# Antibody Fv designs against a Caenorhabditis remanei NR LBD domain-containing protein

The starting design was an antibody Fv set against a largely helical surface of an NR LBD domain-containing protein from Caenorhabditis remanei. All structures and binding effects described here were computed, not measured.

Target sequence: MLTATAPTVVPEEQYGEVKGKLRSLAILKKHPRAFLPELEMFLKAVEMIYSTAETLRQSAATKENTEQIKALMLRSSCYEDILVRVVLGGEKLVDVLGKNSKYRKNCI

Starting design: VH: QVQLQESGPGLVKPSETLSLTCAVSGHSISSGYHWGWIRQPPGRGLEWIGSISLSGSTFTNPSLKSRATISVDTSKNQFSLKLNSVTAADTAVYYCARESLLDLKKRYWGQGTLVTVSS VL: DIQLTQSPSFLSASVGDRVTIICRASQGIYDNLAWYQQKPGKAPKLLIYAADSLQSGVPSRFSGSGSGTEFTLTISSLQPEDFATYYCQQGYKLPLTFGQGTKVEIK

Here is the predicted structure of the unmutated complex.
Amino acid sequence: MLTATAPTVVPEEQYGEVKGKLRSLAILKKHPRAFLPELEMFLKAVEMIYSTAETLRQSAATKENTEQIKALMLRSSCYEDILVRVVLGGEKLVDVLGKNSKYRKNCI
Amino acid sequence: QVQLQESGPGLVKPSETLSLTCAVSGHSISSGYHWGWIRQPPGRGLEWIGSISLSGSTFTNPSLKSRATISVDTSKNQFSLKLNSVTAADTAVYYCARESLLDLKKRYWGQGTLVTVSS
Amino acid sequence: DIQLTQSPSFLSASVGDRVTIICRASQGIYDNLAWYQQKPGKAPKLLIYAADSLQSGVPSRFSGSGSGTEFTLTISSLQPEDFATYYCQQGYKLPLTFGQGTKVEIK
Repeated sequence: MLTATAPTVVPEEQYGEVKGKLRSLAILKKHPRAFLPELEMFLKAVEMIYSTAETLRQSAATKENTEQIKALMLRSSCYEDILVRVVLGGEKLVDVLGKNSKYRKNCI
Repeated sequence: QVQLQESGPGLVKPSETLSLTCAVSGHSISSGYHWGWIRQPPGRGLEWIGSISLSGSTFTNPSLKSRATISVDTSKNQFSLKLNSVTAADTAVYYCARESLLDLKKRYWGQGTLVTVSS
Repeated sequence: DIQLTQSPSFLSASVGDRVTIICRASQGIYDNLAWYQQKPGKAPKLLIYAADSLQSGVPSRFSGSGSGTEFTLTISSLQPEDFATYYCQQGYKLPLTFGQGTKVEIK
């Protein structure tokens, strides 16, 4: 009977430094526009996505985990762009979602 | 380790379109960063041109928004800048960059390429 | 747009000197400021992010401080390899903007 060796993990640099993204989110949360109530859902979603991706990255370097991390990073990019427009760009959330149907179609 | 390399014509005639491509190696362009362009006229400071994400968002400096188009080609792991109707004022070293617009720490620069706008 | 103004535009100093460069923002940007070093013919290199956080691999003689509208880059003991132009950049609001630069010459 063979026992499994210790699992290898997906290298962090392969997927945009997932741990570093959690730190970036902490920096963003200090921005005064990040306290807008309408953004709470997006900030929580992004944090959950990053945390999930880091957990998968540390679990095992399987093809399934790698594909799941890739999908999570793509989805987080969409939420990140909404946050960039509202927080850094000064746009109103209703305008961002109303003017950019791709966010409603592809992300939400 | 990520590497970024700008390419394109070093000389562009006035009124024509400046076109640059950034080849990304050691890293997938689909990773969820923003992919951007910054320029520096000779002897002058830095100007952020804009960035693109894979969700389809472009973020462009309002000073250049009518003339600048940033695009991505995931099959070639490349992204590009087109700047229309150039003048001598567009002469600069152009840098491509991997960046995060939410965190300045995340910017990684290419080597830069000089584009001269001259007859 | 948020304008960043650096002072001085030029400075000349001896090896071992303490050098101070100031960046002022036209409106409050909290700690959303980075400092870059640029040597001739090369891309800018990140030194400081989030106003006071030292980037990995940057010598400890570099430090940043400030918040709101006024920020300082300090080189505690200037070295010959510190000849360069220094830029601040804000990441608080789009468009991202840079200071005009400070050229440091070694006597």

Numbering ran sequentially along each chain, without an antibody scheme. Heavy CDR-H2 lay against target Leu74, Asp81, Val84 and Arg85, while CDR-H3 reached target Ser24, Leu28, Glu80 and Val84. CDR-H1 met the target loop around Glu13, and the light chain touched target His31, Pro32 and Leu88. Each candidate was made from, and compared with, the best design so far, called the parent.

Candidate 1. Heavy p.Ser31Tyr replaced a CDR-H1 serine that grazed target Tyr15, Gly16 and Met73. In summary, the predicted change was neutral, and the parent stayed. The ring packed on target Tyr15 and Lys70, but heavy Lys106 left target Gly20, so gain and loss may have cancelled.

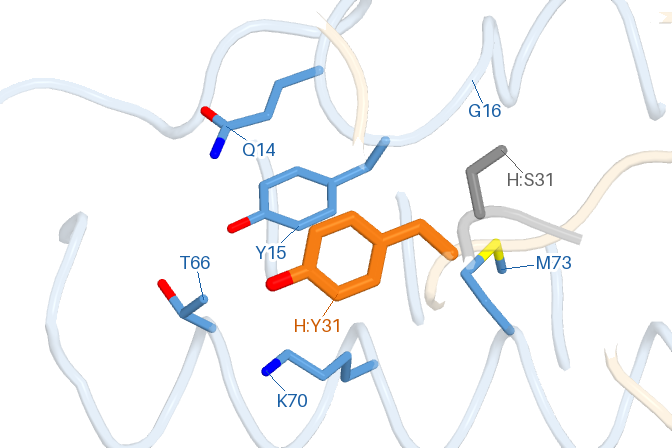
Heavy p.Ser31Tyr near target Tyr15, Gly16, Lys70 and Met73, with the old side chain gray, the new one orange and target residues blue. Each close-up shows one of several predicted models, with close polar atoms joined by dashes; a bond that most other predictions lack is treated as absent in the text.

Candidate 2. Heavy p.Leu101Val shortened a CDR-H3 residue that packed on target Val84. The model estimated that it boosted binding, and the candidate became the parent. Val101 packed on target Glu80, heavy Leu102 traded target Val84 for Ser24 and Leu25, and heavy Leu104 reached target Leu88. The smaller, branched side chain probably let the loop reseat, outweighing a lost hydrogen bond from heavy His34 to target Asp81.

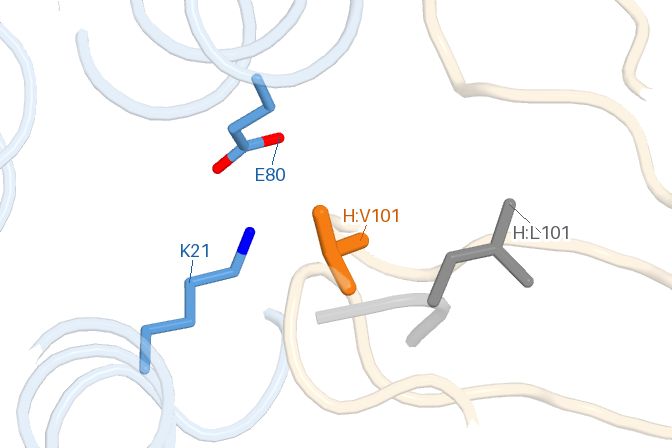
Heavy p.Leu101Val near target Lys21 and Glu80, with the old binder laid onto the new pose.

Candidate 3. Heavy p.Leu102Tyr and p.Asp103Gln changed adjacent CDR-H3 residues. Leu102 had packed on target Ser24, Leu25, Leu28, Tyr50 and Glu80, and Asp103 on target Ser24. This variant was predicted to bind better, and both mutations were carried forward. Tyr102 kept the leucine's contacts, added target Val84 and hydrogen-bonded to target Tyr50. Gln103 hydrogen-bonded to target Ser24 and packed on Ile27. A hydroxyl-tipped ring plausibly suited this partly polar pocket, though either mutation could have supplied the gain.

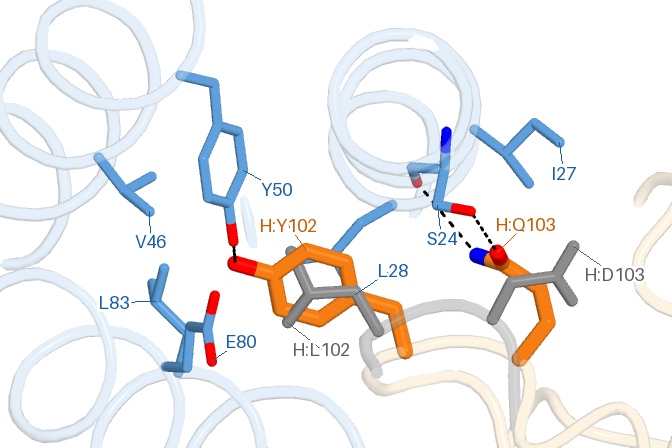
Heavy p.Leu102Tyr and p.Asp103Gln among target Ser24, Ile27, Leu28, Tyr50 and Glu80.

Candidate 4. Heavy p.Val101Leu and p.Tyr102Leu restored the original leucines, replacing the valine on target Glu80 and the tyrosine bonded to target Tyr50. Following these mutations, predicted binding was greatly reduced, and the parent was kept. Leu101 returned to target Val84, while Leu102 held Ser24, Leu28 and Glu80 but lost Leu25 and Tyr50. The pocket was probably underfilled, and new salt bridges to target Glu17 did not compensate.

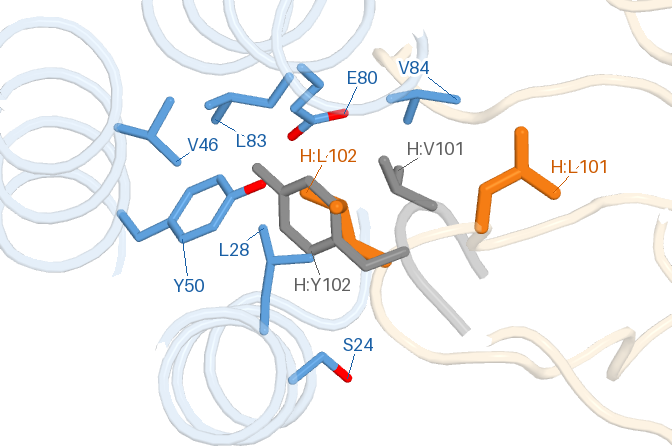
Heavy p.Val101Leu and p.Tyr102Leu near target Ser24, Leu28, Tyr50, Glu80 and Val84.

Candidate 5. Heavy p.His27Gln and p.Arg98Asn replaced a CDR-H1 histidine resting on target Gln14 and a CDR-H3 arginine salt-bridged to target Glu13. The computed best guess was that binding stayed about the same, so the parent remained. Gln27 hydrogen-bonded to the backbone of target Glu13, Asn98 made no steady contact, and heavy Arg107 paired with target Glu17. Polar contacts at this edge seemed interchangeable.

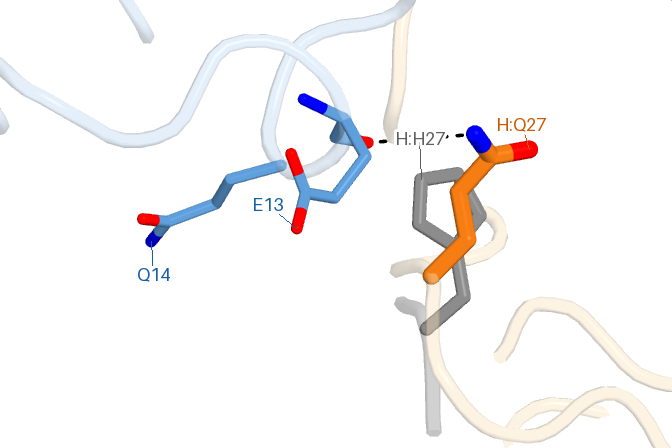
Heavy p.His27Gln beside target Glu13 and Gln14.

Candidate 6. Heavy p.Ser28Asn and p.Phe59Asp changed a CDR-H1 serine that brushed target Gln14 and a CDR-H2 ring lying on target Asp81, Val84 and Arg85. The short version was that binding was predicted to be far worse, and neither was kept. The Fv could not be placed reliably. Swapping the ring for a negative charge near target Asp81 was a plausible cause, but it was not tested alone.

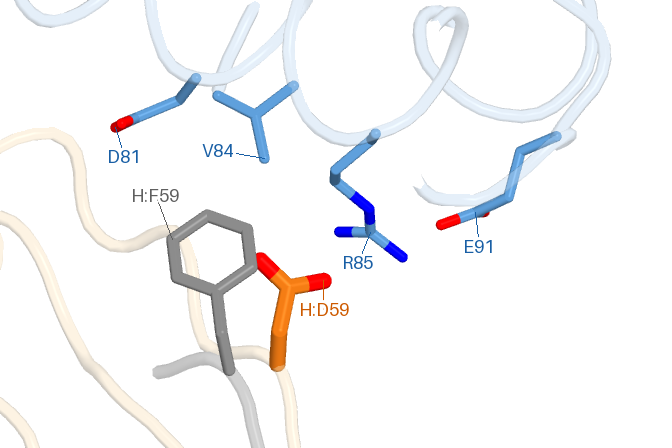
Heavy p.Phe59Asp near target Asp81, Val84, Arg85 and Glu91.

Candidate 7. Heavy p.Tyr102Ser and light p.Asn32Ile replaced the pocket tyrosine and a CDR-L1 asparagine that just reached target Ile27. The predictions summed up to a large setback, and the parent stood. Ser102 packed only on target Ile27 and Leu28, while Ile32 skimmed target His31. Serine was presumably too short to carry its hydroxyl to target Tyr50, though the light mutation may also have cost something.

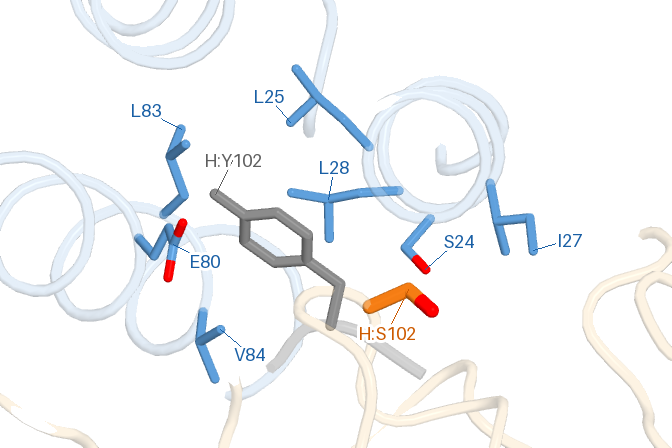
Heavy p.Tyr102Ser among target Ser24, Leu25, Ile27, Leu28 and Val84.

Candidate 8. Heavy p.Tyr102Lys alone replaced the ring held between target Leu25, Leu28, Tyr50 and Val84. The model estimated sharply diminished binding, and the mutation was dropped. No dependable bound arrangement emerged. A flexible, charged chain was probably a poor substitute for a flat ring among these largely nonpolar residues, even with target Glu80 nearby.

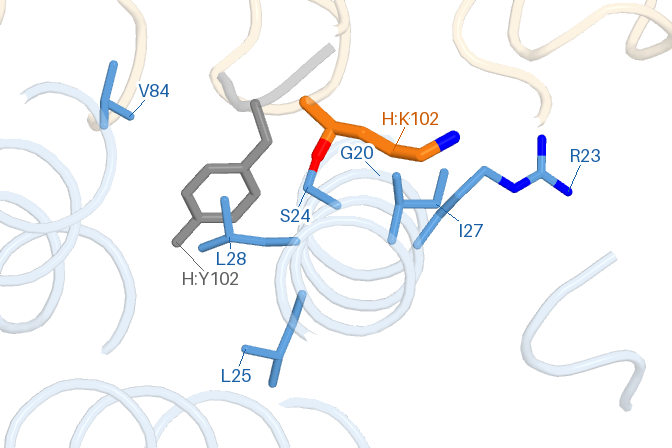
Heavy p.Tyr102Lys near target Ser24, Leu25, Leu28 and Val84.

Candidate 9. Heavy p.Phe59Tyr and p.Arg98Tyr altered the ring on target Asp81, Val84 and Arg85 and the arginine paired with target Glu13. For this variant, the modelled interface bound far worse, and the parent was retained. Its position on the target was too uncertain for contacts to explain why. Candidate 5 had tolerated losing Arg98, so crowding by either tyrosine seemed likelier than the missing salt bridge.

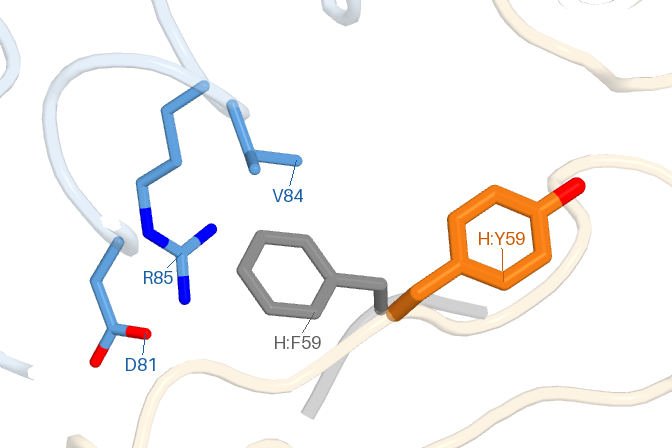
Heavy p.Phe59Tyr laid onto the earlier design's pose, near target Asp81, Val84 and Arg85.

Candidate 10. Heavy p.Lys105His and light p.Gly91Trp changed a CDR-H3 lysine with no stable target contact and a CDR-L3 glycine that grazed target Leu88. Afterwards, predicted binding was reduced, and the parent stayed. His105 also found no steady partner. Trp91 packed on target Ile27, but light Tyr30 and Asp31 lost their packing and salt bridge with target Lys30. The bulky ring may have displaced the neighbouring CDR-L1.

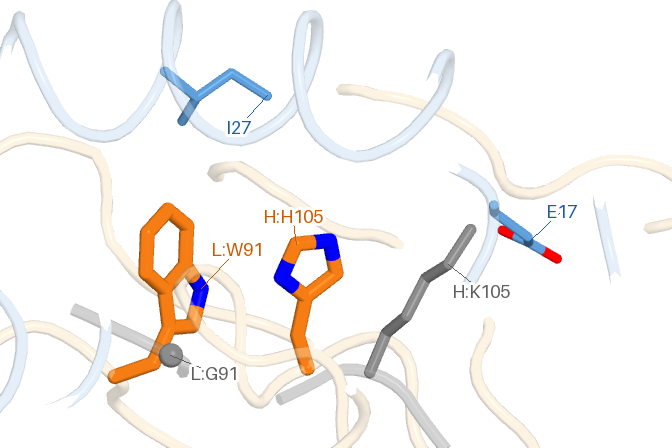
Light p.Gly91Trp and heavy p.Lys105His, with target Glu17 and Ile27.

Candidate 11. Heavy p.Ser57Asn and p.Val101Asn replaced a CDR-H2 serine hydrogen-bonded to target Asp81 and Tyr103, and the valine on target Glu80. The model's guess was weaker binding, so neither was carried forward. Asn57 bonded to target Arg85 and Tyr103, and Asn101 to target Tyr50, while contacts with target Glu13, Gln14 and Lys30 fell away. The new bonds may not have repaid the cost of stripping water from the amides.

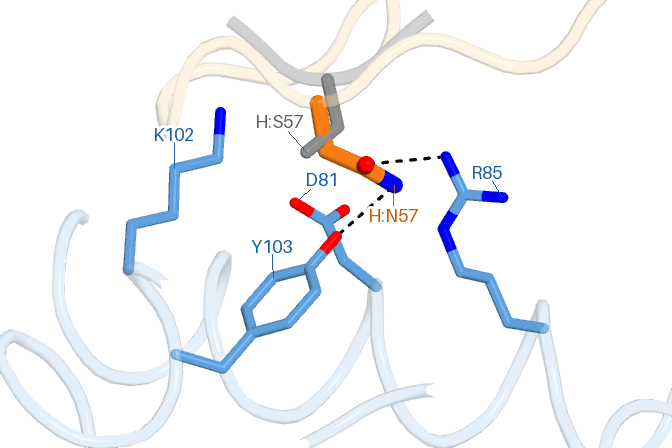
Heavy p.Ser57Asn near target Asp81, Arg85, Lys102 and Tyr103.

Candidate 12. Light p.Gly91Arg alone replaced the glycine near target Leu88. In short, predicted binding was worse, and the parent remained. Arg91 only brushed target Ile27 and Leu88, while light Tyr30 left target Lys30 and light Ser53 lost its bond to target Arg23. As with tryptophan, a large side chain here seemed to unsettle the other light-chain contacts.

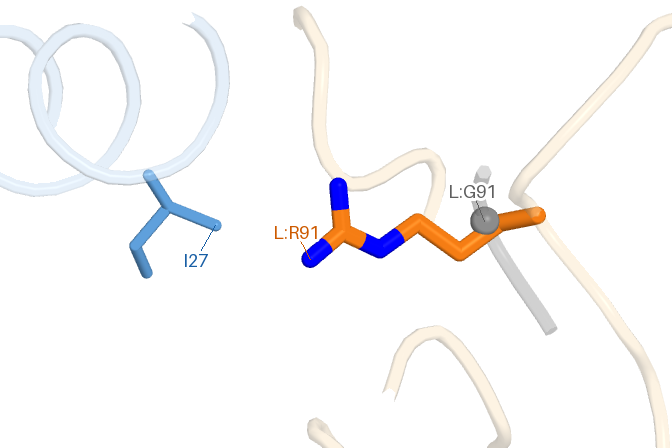
Light p.Gly91Arg beside target Ile27.

Candidate 13. Heavy p.Phe59Ile and light p.Leu94Val changed the ring on target Asp81, Val84 and Arg85 and a CDR-L3 leucine on target Leu88 and Gly89. Overall, this was a predicted setback and was not kept. Val94 preserved the leucine's packing and its backbone bond to target Leu88. Ile59 held only target Val84, and heavy Thr58 lost its backbone bond to target Arg85, making the missing ring the likelier cause.

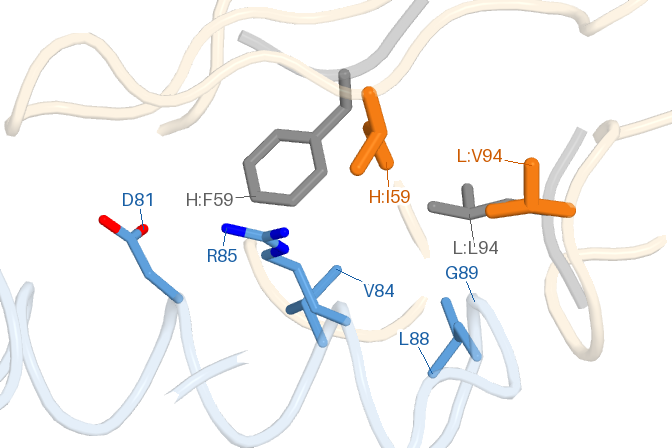
Heavy p.Phe59Ile and light p.Leu94Val near target Asp81, Val84, Arg85, Leu88 and Gly89.

Candidate 14. Heavy p.Val101Asn and p.Tyr102Asn replaced the valine on target Glu80 and the tyrosine reaching target Tyr50. The model estimated greatly diminished binding, and the parent stood. It gave no trustworthy placement for the Fv. Asn101 had appeared in the milder loss of candidate 11, which suggested that removing the ring did much of the damage.

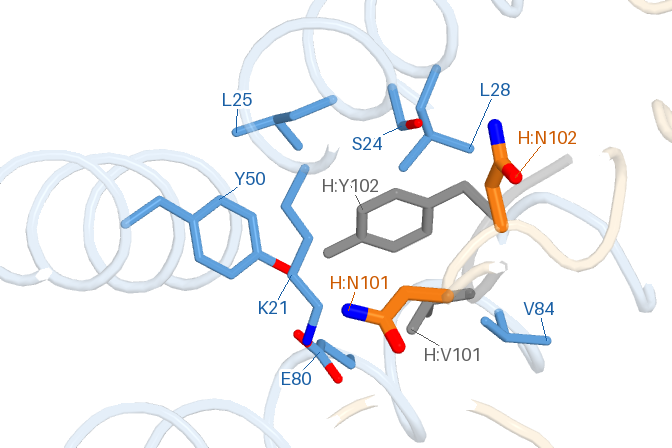
Heavy p.Val101Asn and p.Tyr102Asn laid onto the earlier design's pose, near target Leu25, Leu28, Tyr50 and Glu80.

Candidate 15. Heavy p.Ser57Tyr and light p.Tyr92Thr replaced the serine bonded to target Asp81 and Tyr103, and a CDR-L3 tyrosine on target His31 and Pro32. This variant's interface was predicted to bind better, and both mutations were kept. Tyr57 packed on and hydrogen-bonded to target Arg85, a natural partner for an aromatic ring. Thr92 retained the backbone bond to target His31, and light Tyr30 took over the packing there. Either change could have contributed.

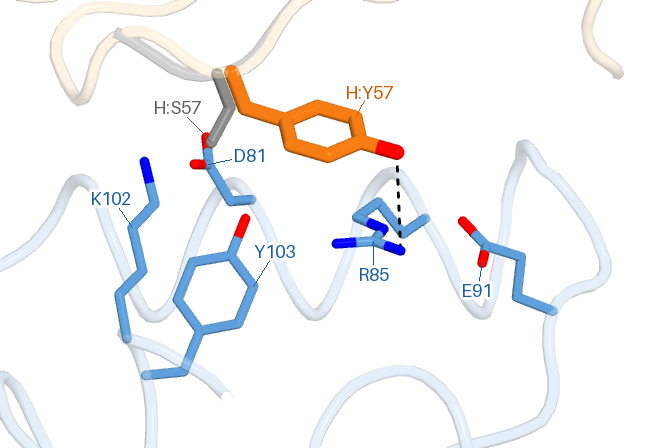
Heavy p.Ser57Tyr near target Asp81, Arg85, Lys102 and Tyr103.

Candidate 15 was the best design overall, with a confidently modelled interface and far better predicted binding than the start. It carried heavy p.Ser57Tyr, p.Leu101Val, p.Leu102Tyr and p.Asp103Gln, and light p.Tyr92Thr.

Final design: VH: QVQLQESGPGLVKPSETLSLTCAVSGHSISSGYHWGWIRQPPGRGLEWIGSISLSGYTFTNPSLKSRATISVDTSKNQFSLKLNSVTAADTAVYYCARESVYQLKKRYWGQGTLVTVSS VL: DIQLTQSPSFLSASVGDRVTIICRASQGIYDNLAWYQQKPGKAPKLLIYAADSLQSGVPSRFSGSGSGTEFTLTISSLQPEDFATYYCQQGTKLPLTFGQGTKVEIK

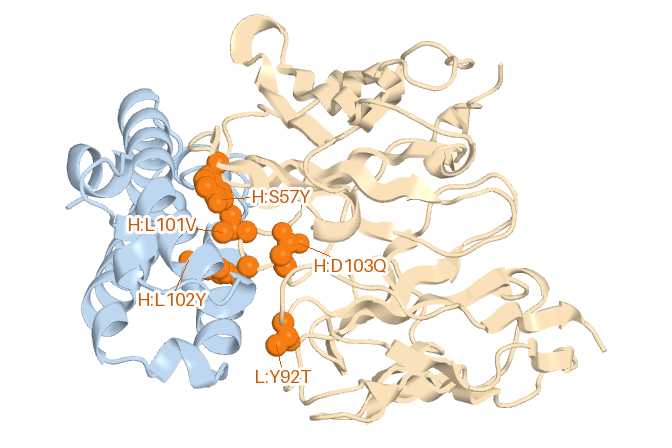
The final complex, with the target pale blue, the binder pale orange and side chains differing from the start shown as orange spheres.

The predictions favored a binder anchored in the pocket formed by target Ser24, Leu25, Leu28, Tyr50 and Val84, with tyrosine at heavy 102 filling it and a compact valine at heavy 101 against target Glu80. Along the helix bearing target Asp81 and Arg85, they favored phenylalanine at heavy 59 and, in combination with light Thr92, tyrosine at heavy 57. Heavy Ser53 and Ser55 supplied hydroxyls for target Asp81 throughout the starting and final models. Light 92 and 94 held target His31 and Leu88 through backbone bonds, and the edge near target Glu13 accepted different polar partners.

The predictions argued against smaller or charged residues at heavy 102 and bulky ones at light 91. They also disfavored every replacement of heavy Phe59, although each came with a second mutation. Extra contacts were not enough in themselves, especially when they came at the expense of the pocket or the light chain's hold.